Nanobody variants against the isomerase HisA1

The target was 1-(5-phosphoribosyl)-5-[(5-phosphoribosylamino)methylideneamino] imidazole-4-carboxamide isomerase 1 (HisA1) from Ruegeria sp.: MMIYPTMELLDGRCVTLDKGNLDAPMIWHVDPVETAKGFAEAGAEWMHLTDFNALQGDSSNQDLVEELIRTAGLPIQLGGGIRSREQAEFWIEKGVGRVVIGTMAAYDPAAVAELAKYYPDQVVLAVDVWQGQVMTEGWRKSGAWTPEAFVKAFGNAPFAGILVTDIDSDMSDLDAQLGLISGLAEQAHSPVIASGVVRSKDDISRLKYLPNISGALVGRALFNKTITLEEAMETAQPNPEPVAEFL

The starting binder was a 119-residue nanobody: EVQLVESGGGLVQPGGSLTLSCAASGFTVSSNHLAWYRQAPGKKRELVAGISIGGTTVQRDSVRGRFTISRDNAKNSVYLQMNSLRAEDTAVYYCVTATQEGMQYFEYWGQGTLVTVSS

Structure prediction before any mutation:
């Protein structure tokens, strides 16, 4: 299972949001560029980056995101405010590894399915869930979609991944969160990436035993130092098969 | 005690320049994120420019190429150089920092300095 060290930006600062609340971010006292370089130095194969200003239609972080793409030393999966083919193509031309699309996908599924076909391995579908409904517009608007119907609407579109976020991740009902993610992974035709469920390395251990979960985002737990990135990646490795039993 | 004191605001004609200064005390500017925010009458506060611990800057699109945030660690101060000023830049400008005490984040705001851009 792949670990995606995750960085979230608000006003040029690394943040964690409590249940998507932009008005009360937890701000981490780290440098974004040095932090991303640290992910590469630790041996991560990808990082995930969310631009919360862009989610609100504010491009204040644009120069910082471009610098991260150029200098982090690993491929970036970028989400936030990508609401058209032109915006997706802008970031692809800047050298982002993947674009993460949620709101546009909820409003125009056919356009996003076409984009995934045109840019193989570069489009990730975001499925942001609150109380059984897909959320849009930076988690401020409940859409008309259940998560299951939303994923089904894309058929066999060749997404690089389906990123499932349970926005209610700070609640103590981890089993319900894993049930949601596992249920979507059973019906998905693309790899599923879990978001908002890793608080400790025990959560990574539980996720890697779920069928069809290809990766997990790890953000808050890295910044509050509950786990190191090296520990997360080691814990996520497949268990070796018994060698002595097979001659 | 954390304090931020802004200065350098005033009346300026369109196309003019101003330099805003923020004198910091109770913390070290080199160890903290600093930013300039502004608030025009009847509008929400908005980011103008920010500088990270490592010196990476962010800025609002409408000020890109016109405003530059910088810091002077020896003077424990942060600056906003404002060039090619426009009427839409009229606002109260605030110096803002964030500090961490344990696992809690605390945001500190100066009193603000008024910038008026008018003919």
């Amino acid at each position: 299972m792949m670990i995606y060290p995750t960085m979230e930006l608000l006003d040029g600062r690394c943040v964690t949001l409590d249940k998507g609340n932009l008005d009360a971010p937890m701000i981490w006292h780290v440098d974004p560029v040095e932090t991303a370089k640290g992910f590469a130095e630790a041996g991560a194969e990808w990082m995930h980056l969310t631009d919360f200003n862009a989610l609100q239609g504010d491009s204040s972080n644009q120069d910082l995101v471009e610098e991260l793409i150029r200098t982090a030393g690993l491929p970036i999966q970028l989400g936030g405010g990508i609401r058209s083919r032109e915006q997706a193509e802008f970031w692809i031309e800047k050298g982002v590894g993947r674009v993460v699309i949620g709101t546009m996908a909820a409003y125009d599924p056919a356009a996003v399915a076409e984009l995934a076909k045109y840019y193989p391995d570069q489009v990730v579908l975001a499925v942001d869930v609150w109380q059984g409904q897909v959320m849009t517009e930076g988690w401020r608007k409940s859409g008309a979609w259940t998560p299951e119907a939303f994923v089904k609407a894309f058929g066999n579109a060749p997404f690089a991944g389906i990123l499932v976020t349970d926005i209610d991740s700070d609640m103590s009902d981890l089993d319900a969160q894993l049930g949601l993610i596992s249920g979507l992974a059973e019906q998905a035709h693309s790899p599923v990436i879990a978001s908002g469920v890793v608080r400790s390395k025990d959560d990574i251990s539980r996720l890697k035993y779920l069928p069809n979960i290809s990766g997990a985002l790890v953000g808050r737990a890295l910044f509050n130092k509950t786990i190191t990135l090296e520990e997360a990646m080691e814990t996520a490795q497949p268990n070796p098969e018994p060698v002595a039993e097979f001659l | 005690e954390v304090q931020l004191v802004e200065s350098g605001g005033g009346l300026v004609q369109p196309g003019g320049s101003l330099t805003l200064s923020c004198a910091a005390s109770g913390f070290t500017v080199s160890s903290n994120h600093l930013a300039w925010y502004r608030q025009a009458p009847g509008k929400k506060r908005e980011l103008v420019a920010g500088i990270s611990i490592g010196g990476t800057t962010v800025q609002r699109d409408s000020v890109r190429g016109r405003f530059t945030i910088s810091r002077d660690n020896a003077k424990n101060s942060v600056y906003l150089q404002m060039n090619s000023l426009r009427a839409e830049d009229t606002a109260v400008y605030y110096c803002v920092t964030a500090t961490q005490e344990g696992m809690q984040y605390f945001e500190y705001w100066g009193q603000g300095t008024l910038v008026t851009v008018s003919s």

The site comprised the target's D11 to R13, its stretch from I27 to P32, and a loop and helix beginning at its S59. The nanobody engaged these with all three CDR loops and some framework residues. Numbering runs sequentially along each chain, without an antibody scheme. All the structures and binding effects here were computed, and none was measured.

The first step combined S52V and V58R in CDR2 with M103N in CDR3. S52 had hydrogen-bonded to target D31, V58 had rested against target G12 and L64, and M103 had touched target N224. Applied to the starting baseline, the set was predicted to disfavor binding strongly. No reliable pose emerged. Valine cannot replace serine's hydroxyl, and arginine may have been too large at 58, but the effects could not be separated.

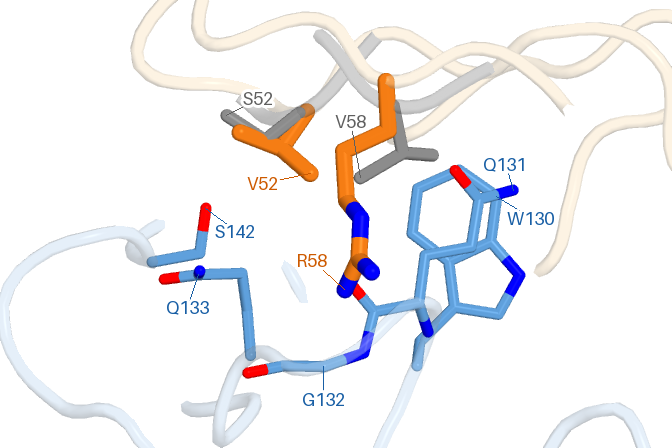
V58R and S52V near target W130, Q131 and Q133, with the binders superimposed, old side chains gray, new ones orange and target residues blue. The close-ups each come from a single predicted structure, whose polar contacts are dashed; the text follows the consensus of the predictions, so the two can differ.

The next step paired S52N with E107Q, changing the partner of target D31 and a CDR3 glutamate that formed a salt bridge with target R13. In this binder, the pair sharply reduced predicted binding. The nanobody could not be placed with confidence, and either altered polar contact might have been responsible.

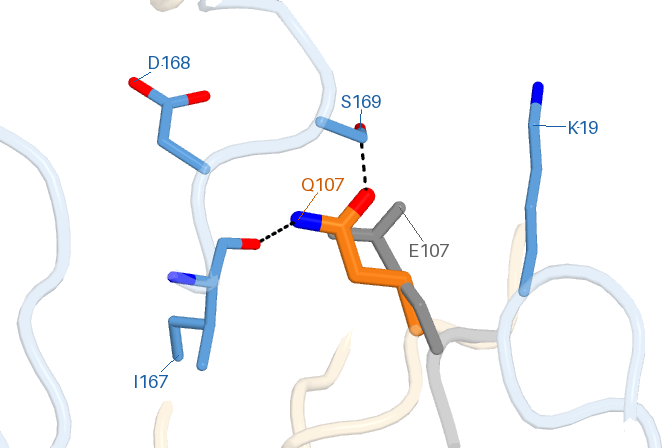
E107Q, with the binders superimposed, near target K19, I167 and D168.

Then came S52T, I53M and T56S, all in CDR2. S52 had bonded to target D31, while I53 lay against target H29 and T56 against target L64. When these were introduced, the modelled complex was much tighter, and it became the baseline. T52 kept the hydrogen bond and also touched target P32, M53 extended along target H29, V30 and D31, and S56 hydrogen-bonded to target E67. An extra methyl at 52 and a longer, flexible chain at 53 plausibly improved the fit, though no mutation could be credited alone.

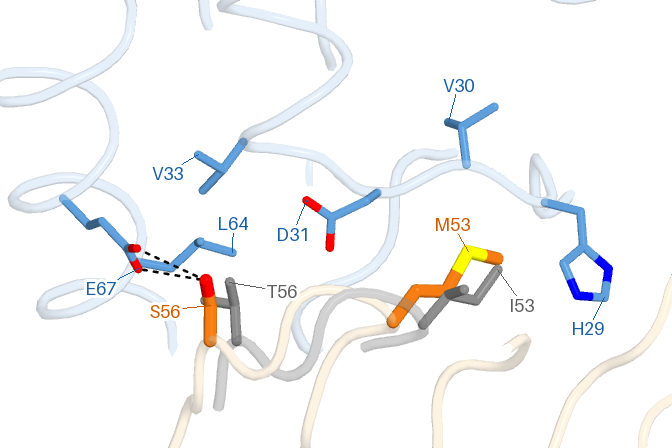
I53M and T56S with target H29, V30, D31, L64 and E67.

M53I was next combined with Q104I. The methionine had covered target H29 to D31, whereas Q104 in CDR3 had no persistent contact. On the new baseline, the pair was computed to disfavor binding heavily. There was no trustworthy pose to inspect, but the shorter, branched isoleucine may have given up methionine's reach.

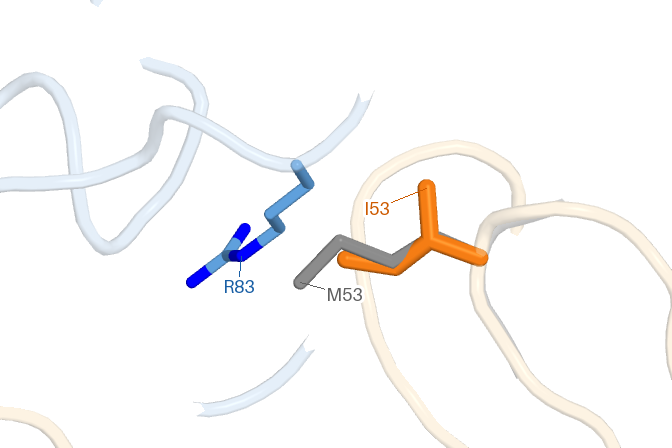
M53I, with the binders superimposed, near target R83.

Another step joined M53I to S56N, replacing that methionine and the serine bonded to target E67. In this binder, the mutations greatly reduced predicted binding. The placement was again uncertain, and a poorer fit at either position could have contributed.

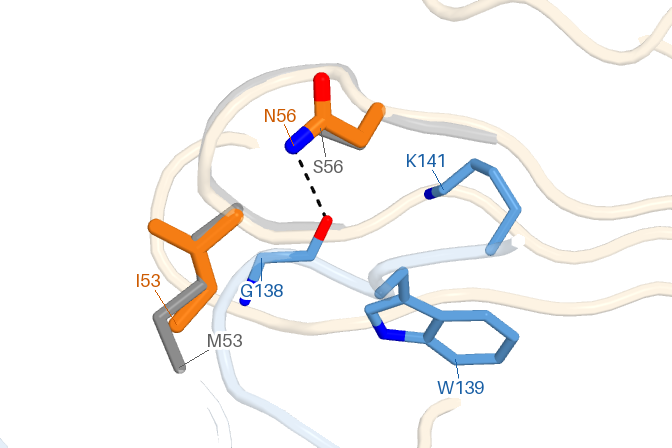
S56N and M53I, with the binders superimposed, near target G138, W139 and K141.

M53I, S56T and V58L together altered the residues facing target H29 to D31, E67, and G12 and L64, respectively. With these introduced, the complex was predicted to be far weaker, and it had no dependable geometry. M53I was the common suspect in these three steps, although it was never tested alone.

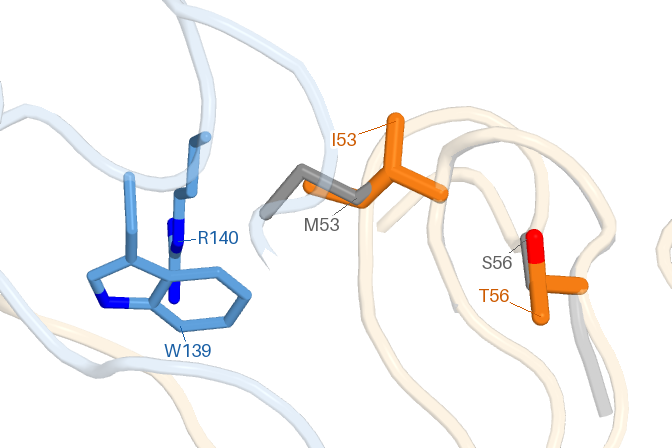
M53I and S56T, with the binders superimposed, near target W139 and R140.

M53W by itself replaced the side chain lying along target H29 to D31. Applied to the baseline, it strongly disfavored computed binding. No convincing pose was found, which suggested that a rigid indole could not follow the target loop as methionine did.

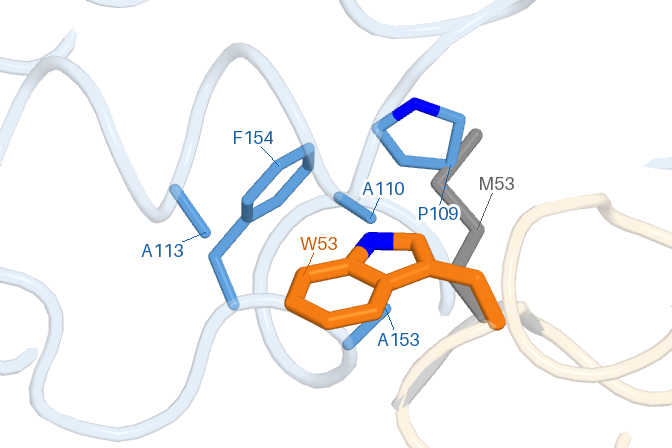
M53W, with the binders superimposed, near target P109, A113 and F154.

In CDR1, H33L replaced a histidine that touched target R13 and P32 and hydrogen-bonded to the backbone of target V30. In this binder, it cut predicted binding severely. The pose was unresolved, but leucine has neither a flat ring nor a polar group, and either loss could have mattered.

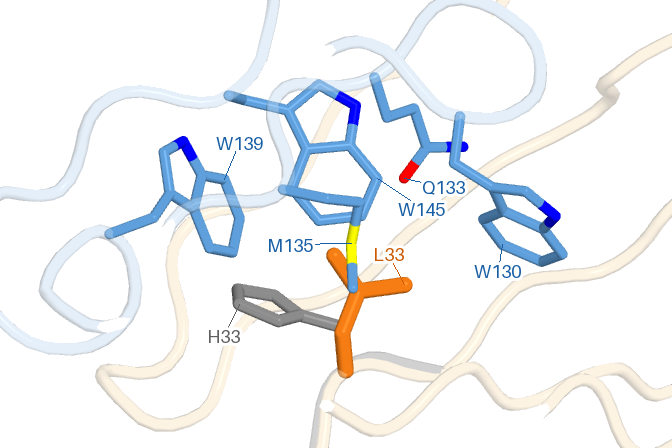
H33L, with the binders superimposed, near target W130, M135 and W139.

H33Y exchanged the same histidine, with its contacts to target R13, V30 and P32, for tyrosine. When it was introduced, the modelled complex was tighter, and the mutation was carried forward. Y33 still lay against target R13 but bonded to the backbone of target D11. Binder S31 lost a backbone hydrogen bond to target H29, and binder Y105 lost contact with target M26. Taken with leucine, this suggested that the position suited a ring able to hydrogen-bond.

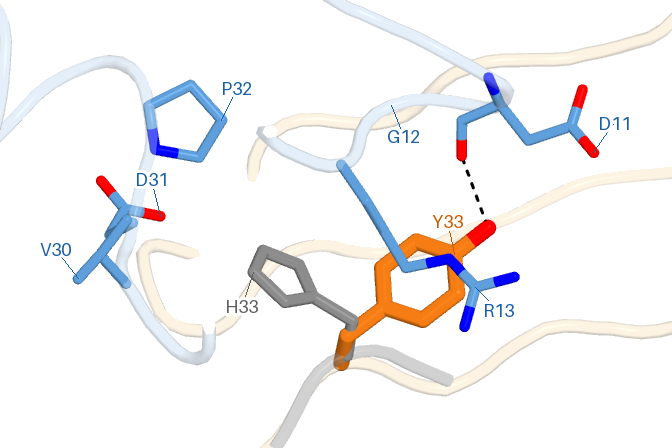
H33Y with target D11, R13, V30 and P32.

V58H changed the valine resting on target G12 and L64. Applied to this baseline, it was predicted to disfavor binding strongly. H58 touched target D11 and G12 and bonded to the D11 backbone, but no longer met L64. Binder R64 gained contacts with target S59 and D63, while binder N32, Y37 and D61 lost hydrogen bonds to target H29, R13 and S59, respectively. The new contacts apparently did not repay these losses and that of the hydrophobic packing.

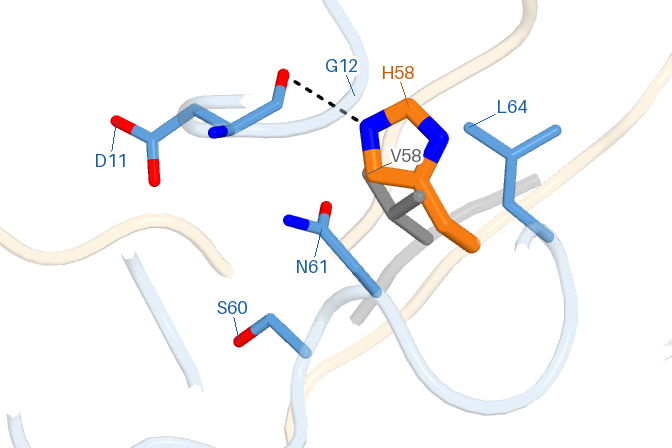
V58H with target D11, G12 and L64.

Q59T shortened a CDR2 residue that hydrogen-bonded to target D63 and, backbone to backbone, to target S60. In this binder, it did not appreciably alter predicted binding, and the baseline kept Q59. The backbone bond survived, but the D63 bond went, as did that between binder D61 and target S59. Binder Y33 gained contact with target D11, and binder Q100 with target I27 and W28. Either these compensated, or the main chain mattered most at 59.

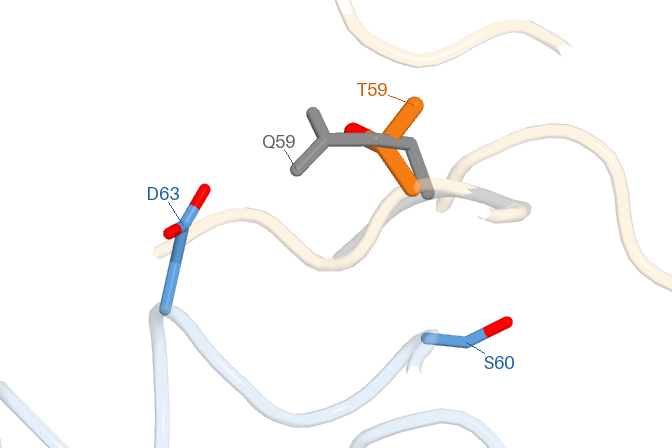
Q59T with target S60 and D63.

E107Q, now alone, replaced the glutamate paired with target R13. When it was introduced, the computed complex was weaker. Q107 held the arginine through a neutral hydrogen bond, and binder S31 regained its bond to target H29. The missing charge was the likely cost.

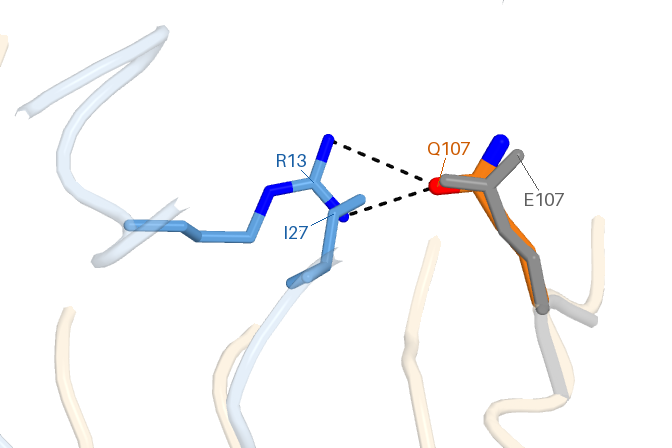
E107Q with target R13 and I27.

E107D shortened that same partner of target R13 by one methylene. Applied to the baseline, it was predicted to favor binding, and it was kept. The salt bridge persisted, binder S31 and Y105 gained contacts with target H29, and binder Y33 settled against target D11. Binder N32, Y37 and D61 lost the same hydrogen bonds as with V58H, so those seemed dispensable. The shorter acid may have kept the charge pairing while letting the loops sit better.

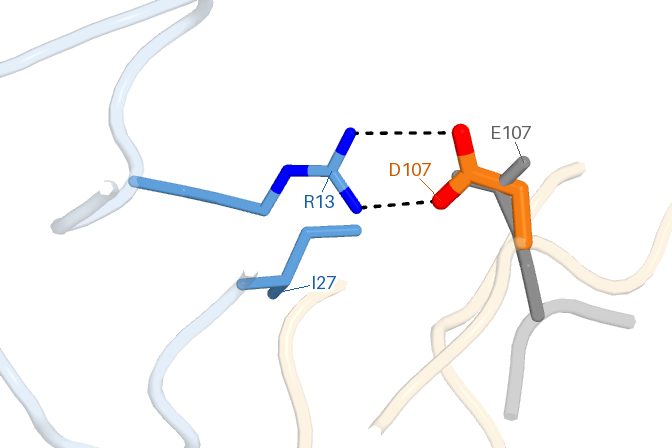
E107D with target R13 and I27.

N32H changed a CDR1 asparagine that only grazed target H29. In this binder, it greatly reduced predicted binding. H32 made no lasting target contact, and the nanobody adopted a different pose. So faint an original contact did not explain so large an effect.

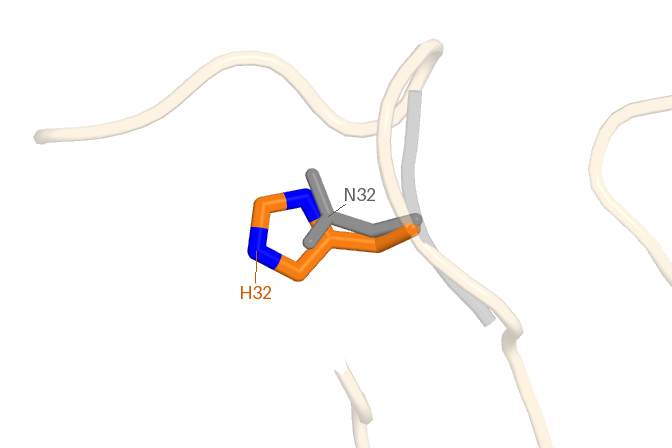
N32H, with the binders superimposed.

The best design carried H33Y, S52T, I53M, T56S and E107D, had a confidently modelled interface, and was predicted to bind far better than the start: EVQLVESGGGLVQPGGSLTLSCAASGFTVSSNYLAWYRQAPGKKRELVAGITMGGSTVQRDSVRGRFTISRDNAKNSVYLQMNSLRAEDTAVYYCVTATQEGMQYFDYWGQGTLVTVSS

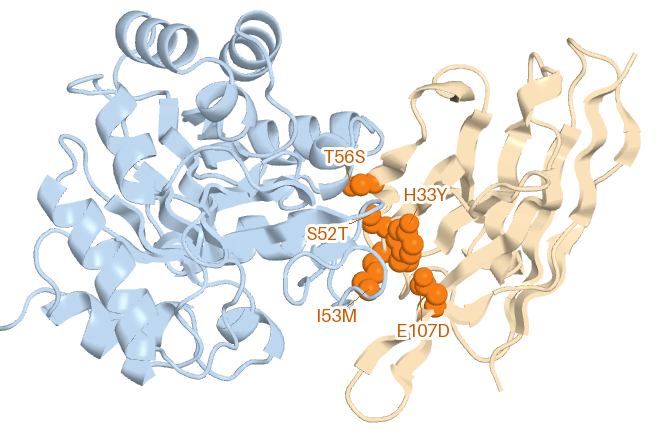
The whole final complex, with the target pale blue, the binder pale orange and side chains that differ from the start as orange spheres.

Overall, the predictions favored a binder that met target D11 and R13 with a hydrogen-bonding aromatic at 33, best as tyrosine, and an acid at 107, best as aspartate. Along target H29 to P32, they favored a small hydroxyl residue at 52 and flexible methionine at 53, with serine at 56 facing target E67, although these three improved only as a group. Compact, hydrophobic valine at 58 suited target G12 and L64, while 59 accepted glutamine or threonine with its backbone bond intact. The predictions argued against leucine at 33, tryptophan at 53, histidine at 32 or 58 and a neutral amide at 107 and, less certainly, against isoleucine at 53 or losing the hydroxyl at 52.